Redesigning a minibinder against a Cytophagales DNA-binding protein

The target is a DNA-binding protein from Cytophagales, possibly a single domain of it.

Target sequence: MVTAVEELRTLGNTALLRLPKTAFFCSRDYPGSIERIVYLWAMEQRQLGYCVLSGFHSRLEQAIFRFLRRGMQQPIVYALGRGIQPSMPLDYERDLQLGRLLFLTPFEPDVTTVTQETANIRNLLITDLADRFFVPYMRPGGNVERLLHSEAARGKPLLTLNLPGNQALLQPGVRVYRPPGLLGGGRVSL

Starting binder sequence: SEEEEIYLEIVLQILQRLELRLKREARELRRAGEIKQAKSLEKHVKKIQKKIKRVKRRLRAVRRRR

Folding the sequences together gives this model.
């Protein structure tokens, strides 16, 4: 009966909202050949302690979430396309206790499934929160392209991969991720 | 506390930006003739507007105690 208006629902360390955040999106039909470079990027985020923001919905995004969790301290902000569910405090207990994880959602707990509509709302929230983007693959005409063309993404730095399939994304001002290493000049211990 | 005020300011910005984006998207859906989708999205906007009002009220209360 109580109809209290709830603010943004969160579970975890809300101080992470103050960090600069890299939003991670990848279209689901990505070429498998990019997986190694995406893991190198993820390892760099882990090494440098940069906050990664994502819905972690697709297969690659979930794999990267698991990889990031192997590190103890690198911050993760996980946006949900549904309300926070009762099992999440226990399922993610270690990450929450470490203060490295924050779930956030505009949805109430009675939204128990992710739909196309709630996923779209989640992705707009991510895009607004982001300070910059890493999009290793973008399907032309797909949902990620629409997000990157939205006002919420305007003026924010975008990092991608130099792939034939990314021609629509490789516009002036878009940067190409170069893994740290022997030829790149950067230094990240893997 | 000061930490509570900062948190509420961040939440307010998040909700206000999301409201603006969803309103714009609903208008675009209506222009495209997707009326059912637009109405569904507008229901989410109303829920967010209620959250904004609550956050503003809480923020005013926290600021008065400082």
């Amino acid at each position: 009966m109580v109809t209290a208006v709830e603010e943004l629902r969160t579970l975890g360390n809300t101080a992470l909202l103050r960090l600069p955040k890299t939003a991670f999106f990848c279209s689901r039909d990505y070429p498998g050949s990019i997986e190694r470079i995406v893991y190198l990027w993820a390892m760099e985020q882990r090494q440098l302690g940069y906050c990664v923001l994502s819905g972690f919905h697709s297969r690659l995004e979930q794999a990267i979430f698991r990889f990031l969790r192997r590190g103890m301290q690198q911050p993760i902000v996980y946006a949900l396309g549904r309300g926070i569910q009762p099992s999440m405090p226990l399922d993610y207990e270690r990450d929450l206790q470490l203060g490295r994880l924050l779930f956030l959602t505009p949805f109430e707990p009675d939204v128990t499934t992710v739909t196309q509509e709630t996923a779209n709302i989640r992705n707009l929230l991510i895009t607004d929160l982001a300070d910059r983007f890493f999009v290793p693959y973008m399907r032309p005409g797909g949902n990620v392209e629409r997000l990157l063309h939205s006002e919420a993404a305007r003026g924010k730095p975008l990092l991608t991969l130099n792939l034939p399939g990314n021609q629509a994304l490789l516009q002036p001002g878009v940067r190409v991720y170069r893994p740290p290493g022997l030829l790149g000049g950067g230094r990240v211990s893997l | 506390s000061e930490e509570e005020e900062i948190y509420l300011e961040i939440v307010l910005q998040i909700l206000q930006r999301l409201e603006l984006r969803l309103k714009r998207e609903a208008r675009e859906l209506r222009r495209a003739g997707e009326i059912k989708q637009a109405k569904s999205l507008e229901k989410h906007v109303k829920k967010i507007q209620k959250k904004i009002k609550r956050v503003k009220r809480r923020l005013r209360a926290v600021r008065r105690r400082r």

All structures and binding changes described here are computed predictions, unconfirmed by measurement.

Problem: The first design combines R17W and R21Y in the binder's first helix with H44Q in its second. Arg17 rests against target Asp128, Arg21 forms salt bridges with target Asp128 and Glu151, and His44 hydrogen-bonds to target Glu117 and contacts Phe107 and Ile121. How does it fare?

Solution: By the model, it is far less likely to bind, and no reliable pose emerges. Replacing arginines with neutral rings beside acidic residues may be costly, but the substitutions cannot be judged separately. The starting design remains the running best.

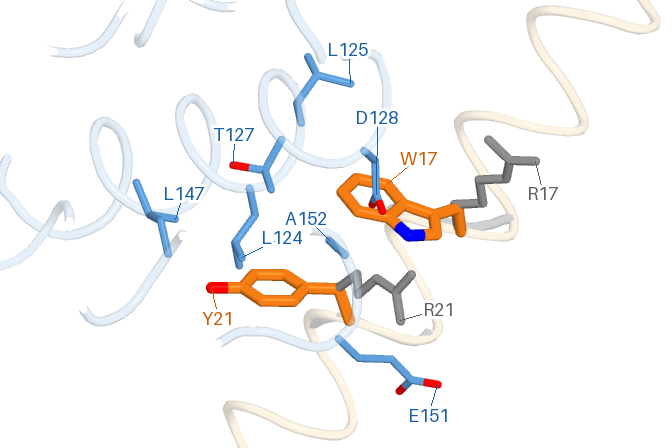
R21Y and R17W laid onto the earlier pose near target Asp128 and Glu151, with old side chains gray, new ones orange and target residues blue. In every panel, a dashed line is a polar contact in that particular model; a bond that most other predictions lack is treated as absent in the text.

Problem: Binder Lys23, in the first helix, has no lasting target contact. What does K23Q do?

Solution: Predicted binding stays about the same. Gln23 also makes no lasting contact, which probably explains the tolerance. The substitution is not kept.

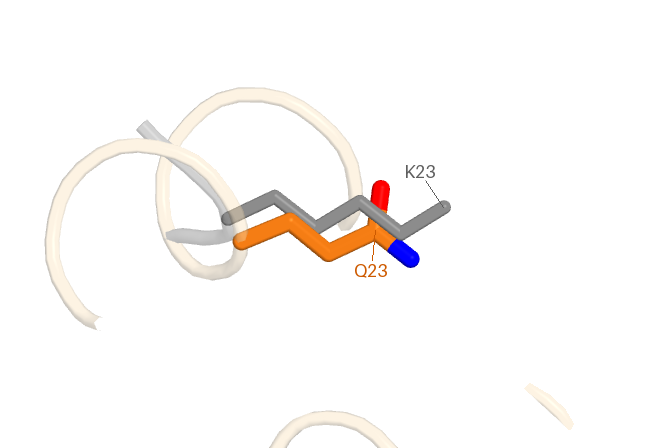
K23Q, with no target residue near enough to draw.

Problem: Binder His44 lies against target Phe107, Glu117 and Ile121 and hydrogen-bonds to Glu117. What happens with H44Q alone?

Solution: This is expected to hurt. Gln44 retains only the Ile121 contact, suggesting that the histidine ring combines packing and hydrogen bonding in a way flexible glutamine does not. His44 stays.

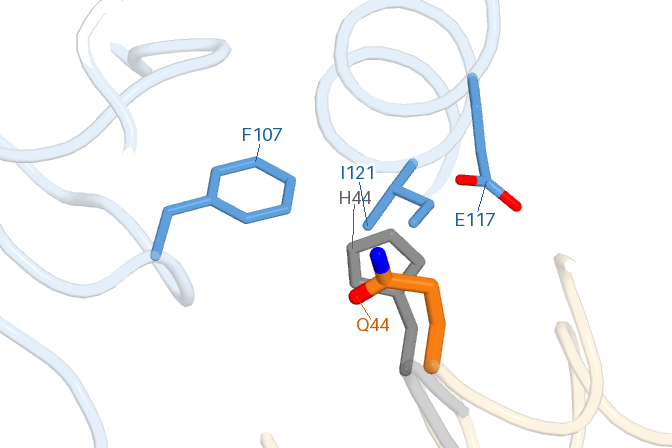
H44Q beside target Phe107, Glu117 and Ile121.

Problem: Binder Ile14 nestles against target Leu8, Leu17 and Leu129, Arg21 pairs with target Asp128 and Glu151, and Ser40, in the second helix, hydrogen-bonds to target Glu117. What follows from I14P, R21L and S40M?

Solution: Binding becomes much less likely in the model, which cannot place the binder reliably. Proline tends to disrupt helices, leucine cannot form salt bridges, and methionine lacks serine's hydroxyl, so any could contribute. None is kept.

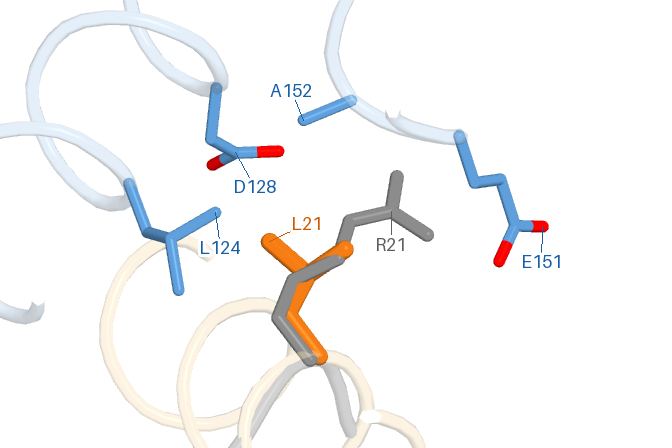
R21L near target Leu124, Asp128, Glu151 and Ala152.

Problem: In the binder's first helix, Leu15 grazes target Leu8, Arg17 contacts target Asp128, and Arg21 bridges Asp128 and Glu151. How does a design with L15A, R17Y and R21K compare?

Solution: The combination is expected to hurt greatly, and its pose is uncertain. Lysine preserves the charge at 21 but may lack the reach and hydrogen-bonding geometry of arginine. The other substitutions could also be responsible. The running best is unchanged.

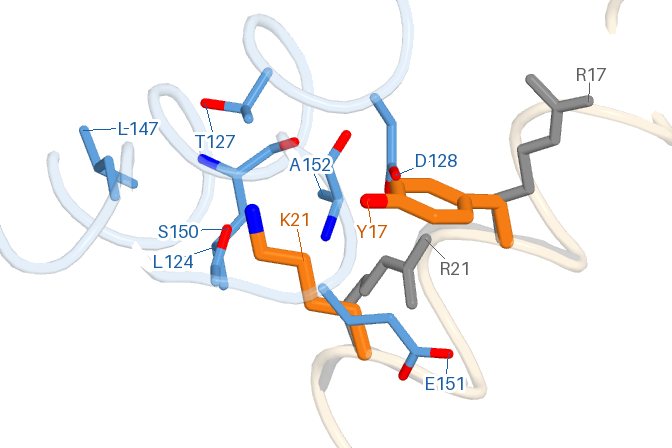
R17Y and R21K laid onto the earlier pose near target Asp128 and Glu151.

Problem: Binder Arg17 touches target Asp128, Glu25 leans on target Leu124, and Arg58, in the second helix, forms a salt bridge with target Glu7. What is the effect of R17N, E25L and R58K?

Solution: This design is more likely to bind, by the model, and becomes the running best. Asn17 only brushes Asp128, Leu25 has no lasting contact, and Lys58 keeps the salt bridge while also lying against Glu7. These contacts do not clearly explain the gain, and no single substitution can take the credit.

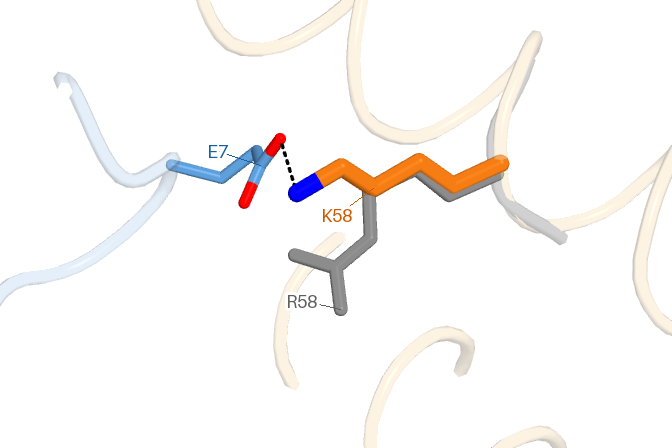
R58K beside target Glu7.

Problem: Binder Leu22, in the first helix, sits against Ile121 on a target helix. What does L22M change?

Solution: It is expected to help, and Met22 joins the running best. It still touches Ile121, while binder Leu18 gains contact with target Leu125, Arg21 with target Leu124, and His44 with target Glu117. Flexible methionine may let its neighbours settle more closely onto this largely hydrophobic surface.

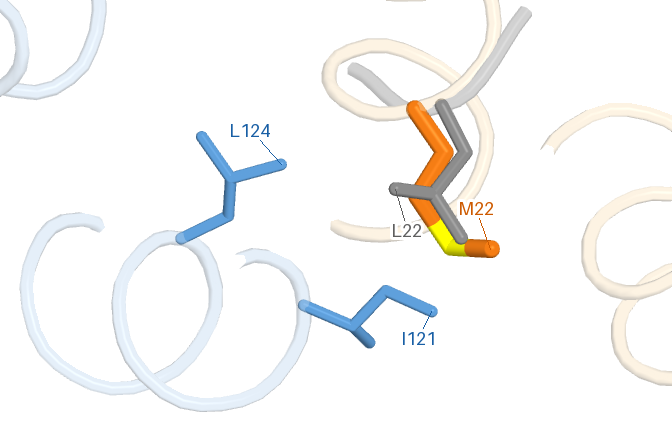
L22M beside target Ile121 and Leu124.

Problem: Binder Arg24, in the first helix, forms a salt bridge with target Glu151. In the second helix, Lys51 pairs with target Glu108 and hydrogen-bonds to the backbone of target Glu7, whose side chain pairs with Arg54. What do R24H, K51H and R54F do?

Solution: The model makes binding far less likely, so all are dropped. His51 keeps the backbone bond and Phe54 still touches Glu7, but the salt bridges at all three positions vanish. Losing positive charge beside the target's acidic loops is a plausible cause, though no substitution is isolated.

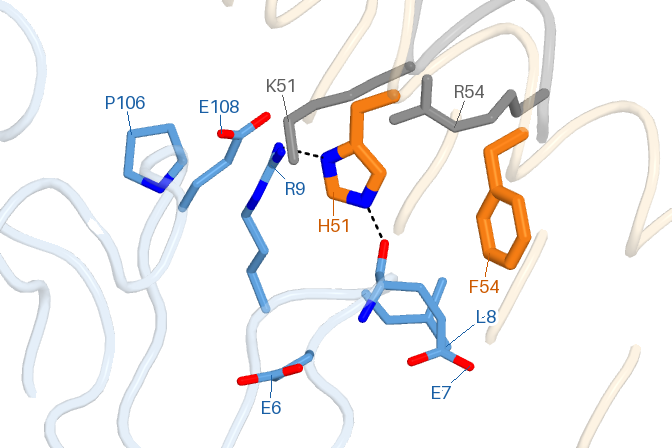
K51H and R54F near target Glu7, Leu8 and Glu108.

Problem: Binder Tyr7, early in the first helix, contacts target Ala4, Val5 and Thr14. Leu18 fits among target Pro106, Ile121, Leu124 and Leu125, and Lys58 pairs with target Glu7. How do Y7F, L18M and K58R fare?

Solution: Together they are expected to hurt badly and are discarded. Phe7 retains only Thr14, Met18 loses Ile121 and Leu124, and Arg58 keeps the Glu7 salt bridge. Thinner packing at 7 or 18 seems the likelier explanation.

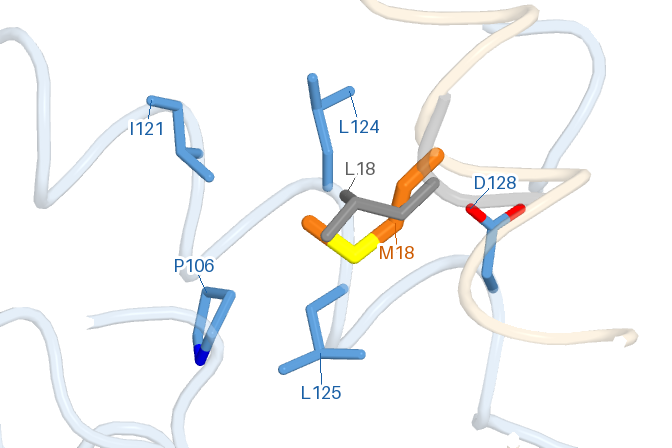
L18M among target Pro106, Ile121, Leu124 and Leu125.

Problem: Binder Arg24 pairs with target Glu151. What happens when R24E reverses its charge?

Solution: By the model, binding is more likely, and Glu24 enters the running best. It scarcely reaches Glu151, and binder Arg21 also loses its salt bridge to that residue. The contacts do not explain the improvement, but they suggest that pairing with Glu151 is dispensable.

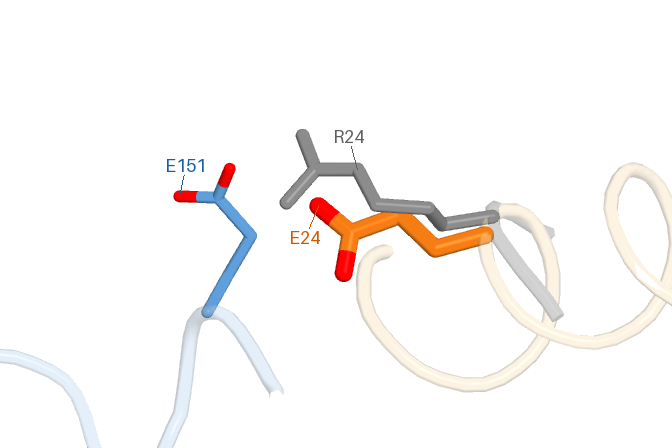
R24E near target Glu151.

Problem: Binder Lys53, in the second helix, makes no lasting target contact. Does K53A matter?

Solution: It is expected to make little difference and is not kept. Ala53 likewise stays clear of the target. Binder Tyr7 gains a hydrogen bond to the backbone of target Thr3, with no evident benefit.

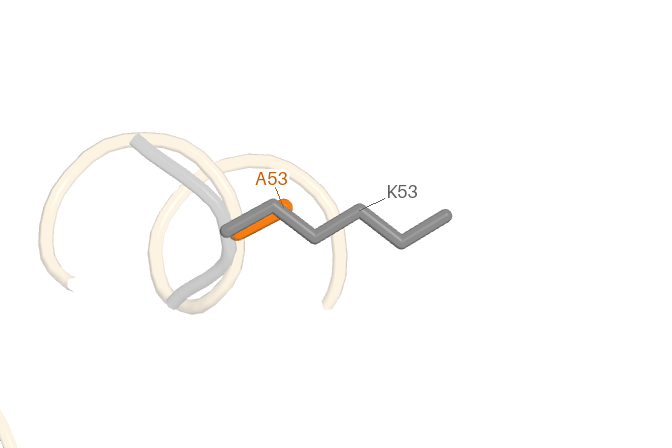
K53A, with no target residue near enough to draw.

Problem: Binder Arg21 pairs with target Asp128 and contacts Leu124, Glu151 and Ala152. In the second helix, Gln37 has no lasting contact and Lys58 pairs with target Glu7. What comes of R21K, Q37R and K58E?

Solution: This design is much less likely to bind in the model, yields no dependable pose, and is set aside. Glu58 could repel Glu7, and lysine may fit poorly at 21, but their effects cannot be separated from each other or from Q37R.

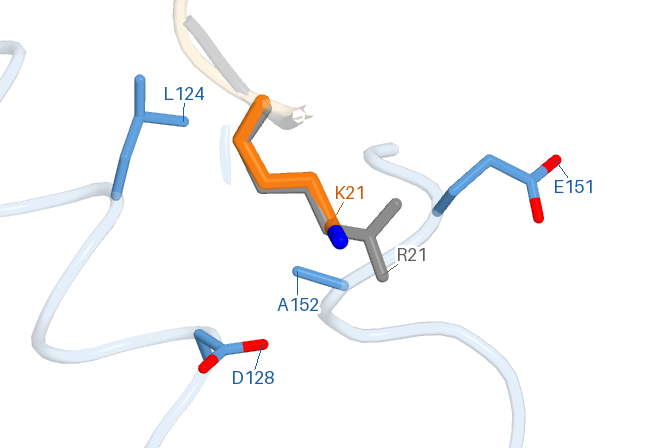
R21K near target Leu124, Asp128, Glu151 and Ala152.

Problem: Binder Tyr7 covers target Thr3, Ala4, Val5 and Thr14, and Arg21 pairs with target Asp128. Lys51 touches target Glu7, hydrogen-bonds to the Pro106 backbone and pairs with Glu108. What do Y7S, R21N and K51R do?

Solution: They are expected to hurt severely, leaving the running best unchanged. Ser7 has no lasting contact, and Asn21 only skims the target, without a salt bridge. Arg51 keeps the Pro106 and Glu108 interactions, so the shortened side chains at 7 and 21 are the likelier culprits.

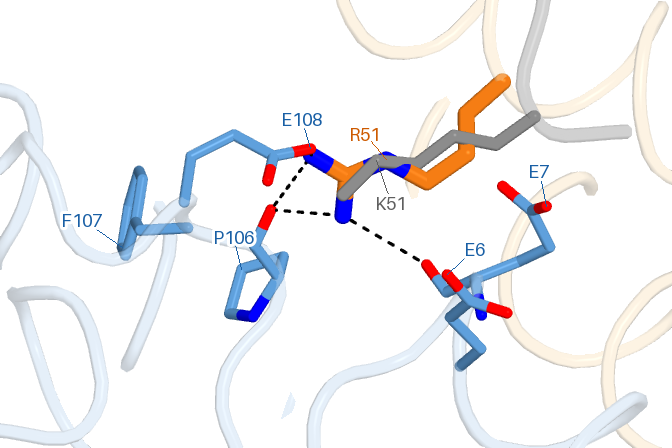
K51R near target Glu7, Pro106 and Glu108.

Problem: Binder Lys51 reaches between target loops, touching Glu7, bonding to the Pro106 backbone and forming a salt bridge with Glu108. What does K51Y do alone?

Solution: Binding is far less likely, by the model, so lysine stays. Tyr51 still touches Glu7, but offers Glu108 only a hydrogen bond and loses Pro106. Binder Tyr7 also loses contact with target Thr3, Ala4 and Val5. This acidic site appears to suit a slender, positive side chain better than a neutral ring.

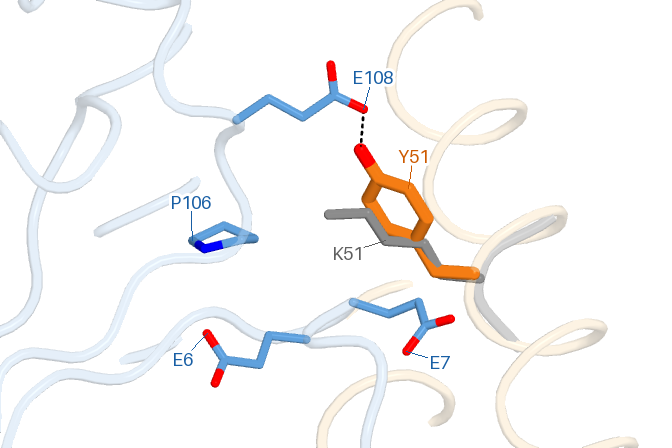
K51Y near target Glu7, Pro106 and Glu108.

Problem: Binder Gln13 and Leu29, in the first helix, have no lasting target contacts, and Ile48, in the second, grazes target Pro106. How does a design with Q13T, L29Y and I48T fare?

Solution: The combination is expected to help and becomes the running best. Neither threonine makes a lasting contact, and Tyr29 just brushes target Asn120. Binder Ile10 gains contact with target Leu17, Ile14 with target Leu125, and Arg21 packs against target Asp128, although Tyr7 and Lys58 lose some packing. The benefit may be indirect, and it cannot be assigned to one substitution.

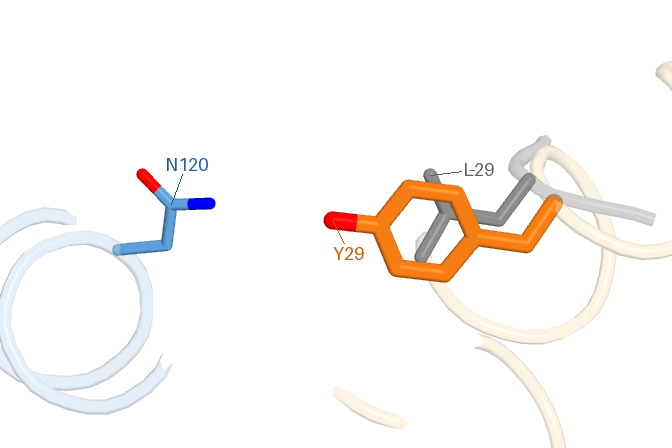
L29Y near target Asn120.

That design is the best overall, with a confidently modelled interface and a far better predicted chance of binding than the start. It carries Q13T, R17N, L22M, R24E, E25L, L29Y, I48T and R58K.

Final binder sequence: SEEEEIYLEIVLTILQNLELRMKELAREYRRAGEIKQAKSLEKHVKKTQKKIKRVKRKLRAVRRRR

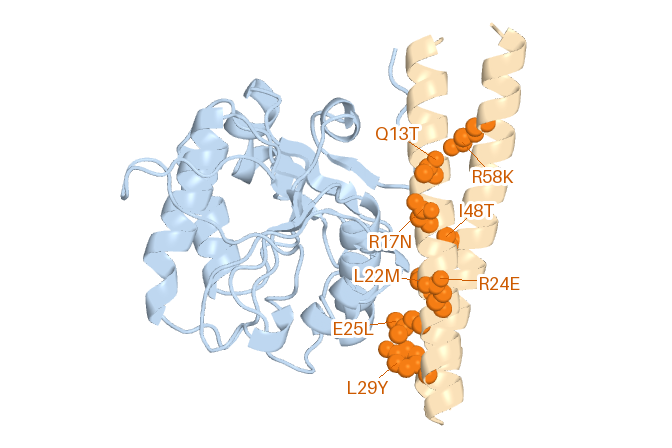
The final complex, with the target pale blue, the binder pale orange and side chains that differ from the start as orange spheres.

The predictions favor a hydrophobic binder face, with Ile10, Val11, Ile14, Leu18, Met22 and Leu41 covering target Leu8, Leu17, Ile121, Leu125 and Leu129, and Tyr7 against the target's N-terminal stretch. Within that face, methionine is preferred to leucine at 22.

Around it, they favor binder Lys51 for target Glu108 and the Pro106 backbone, His44 and Ser40 for target Glu117, and positive side chains at 54 and 58 for target Glu7. Arg21 against target Asp128 also looks important: every design replacing it fares far worse, though always with other substitutions present. Binder positions 17 and 24 need no positive charge, and 23 and 53 tolerate the changes tried.

The clearest things to avoid, by the model, are tyrosine at 51 and glutamine at 44. Combined substitutions also caution against proline at 14, bulky rings at 17, negative charge at 58 and reduced packing at 7 or 18.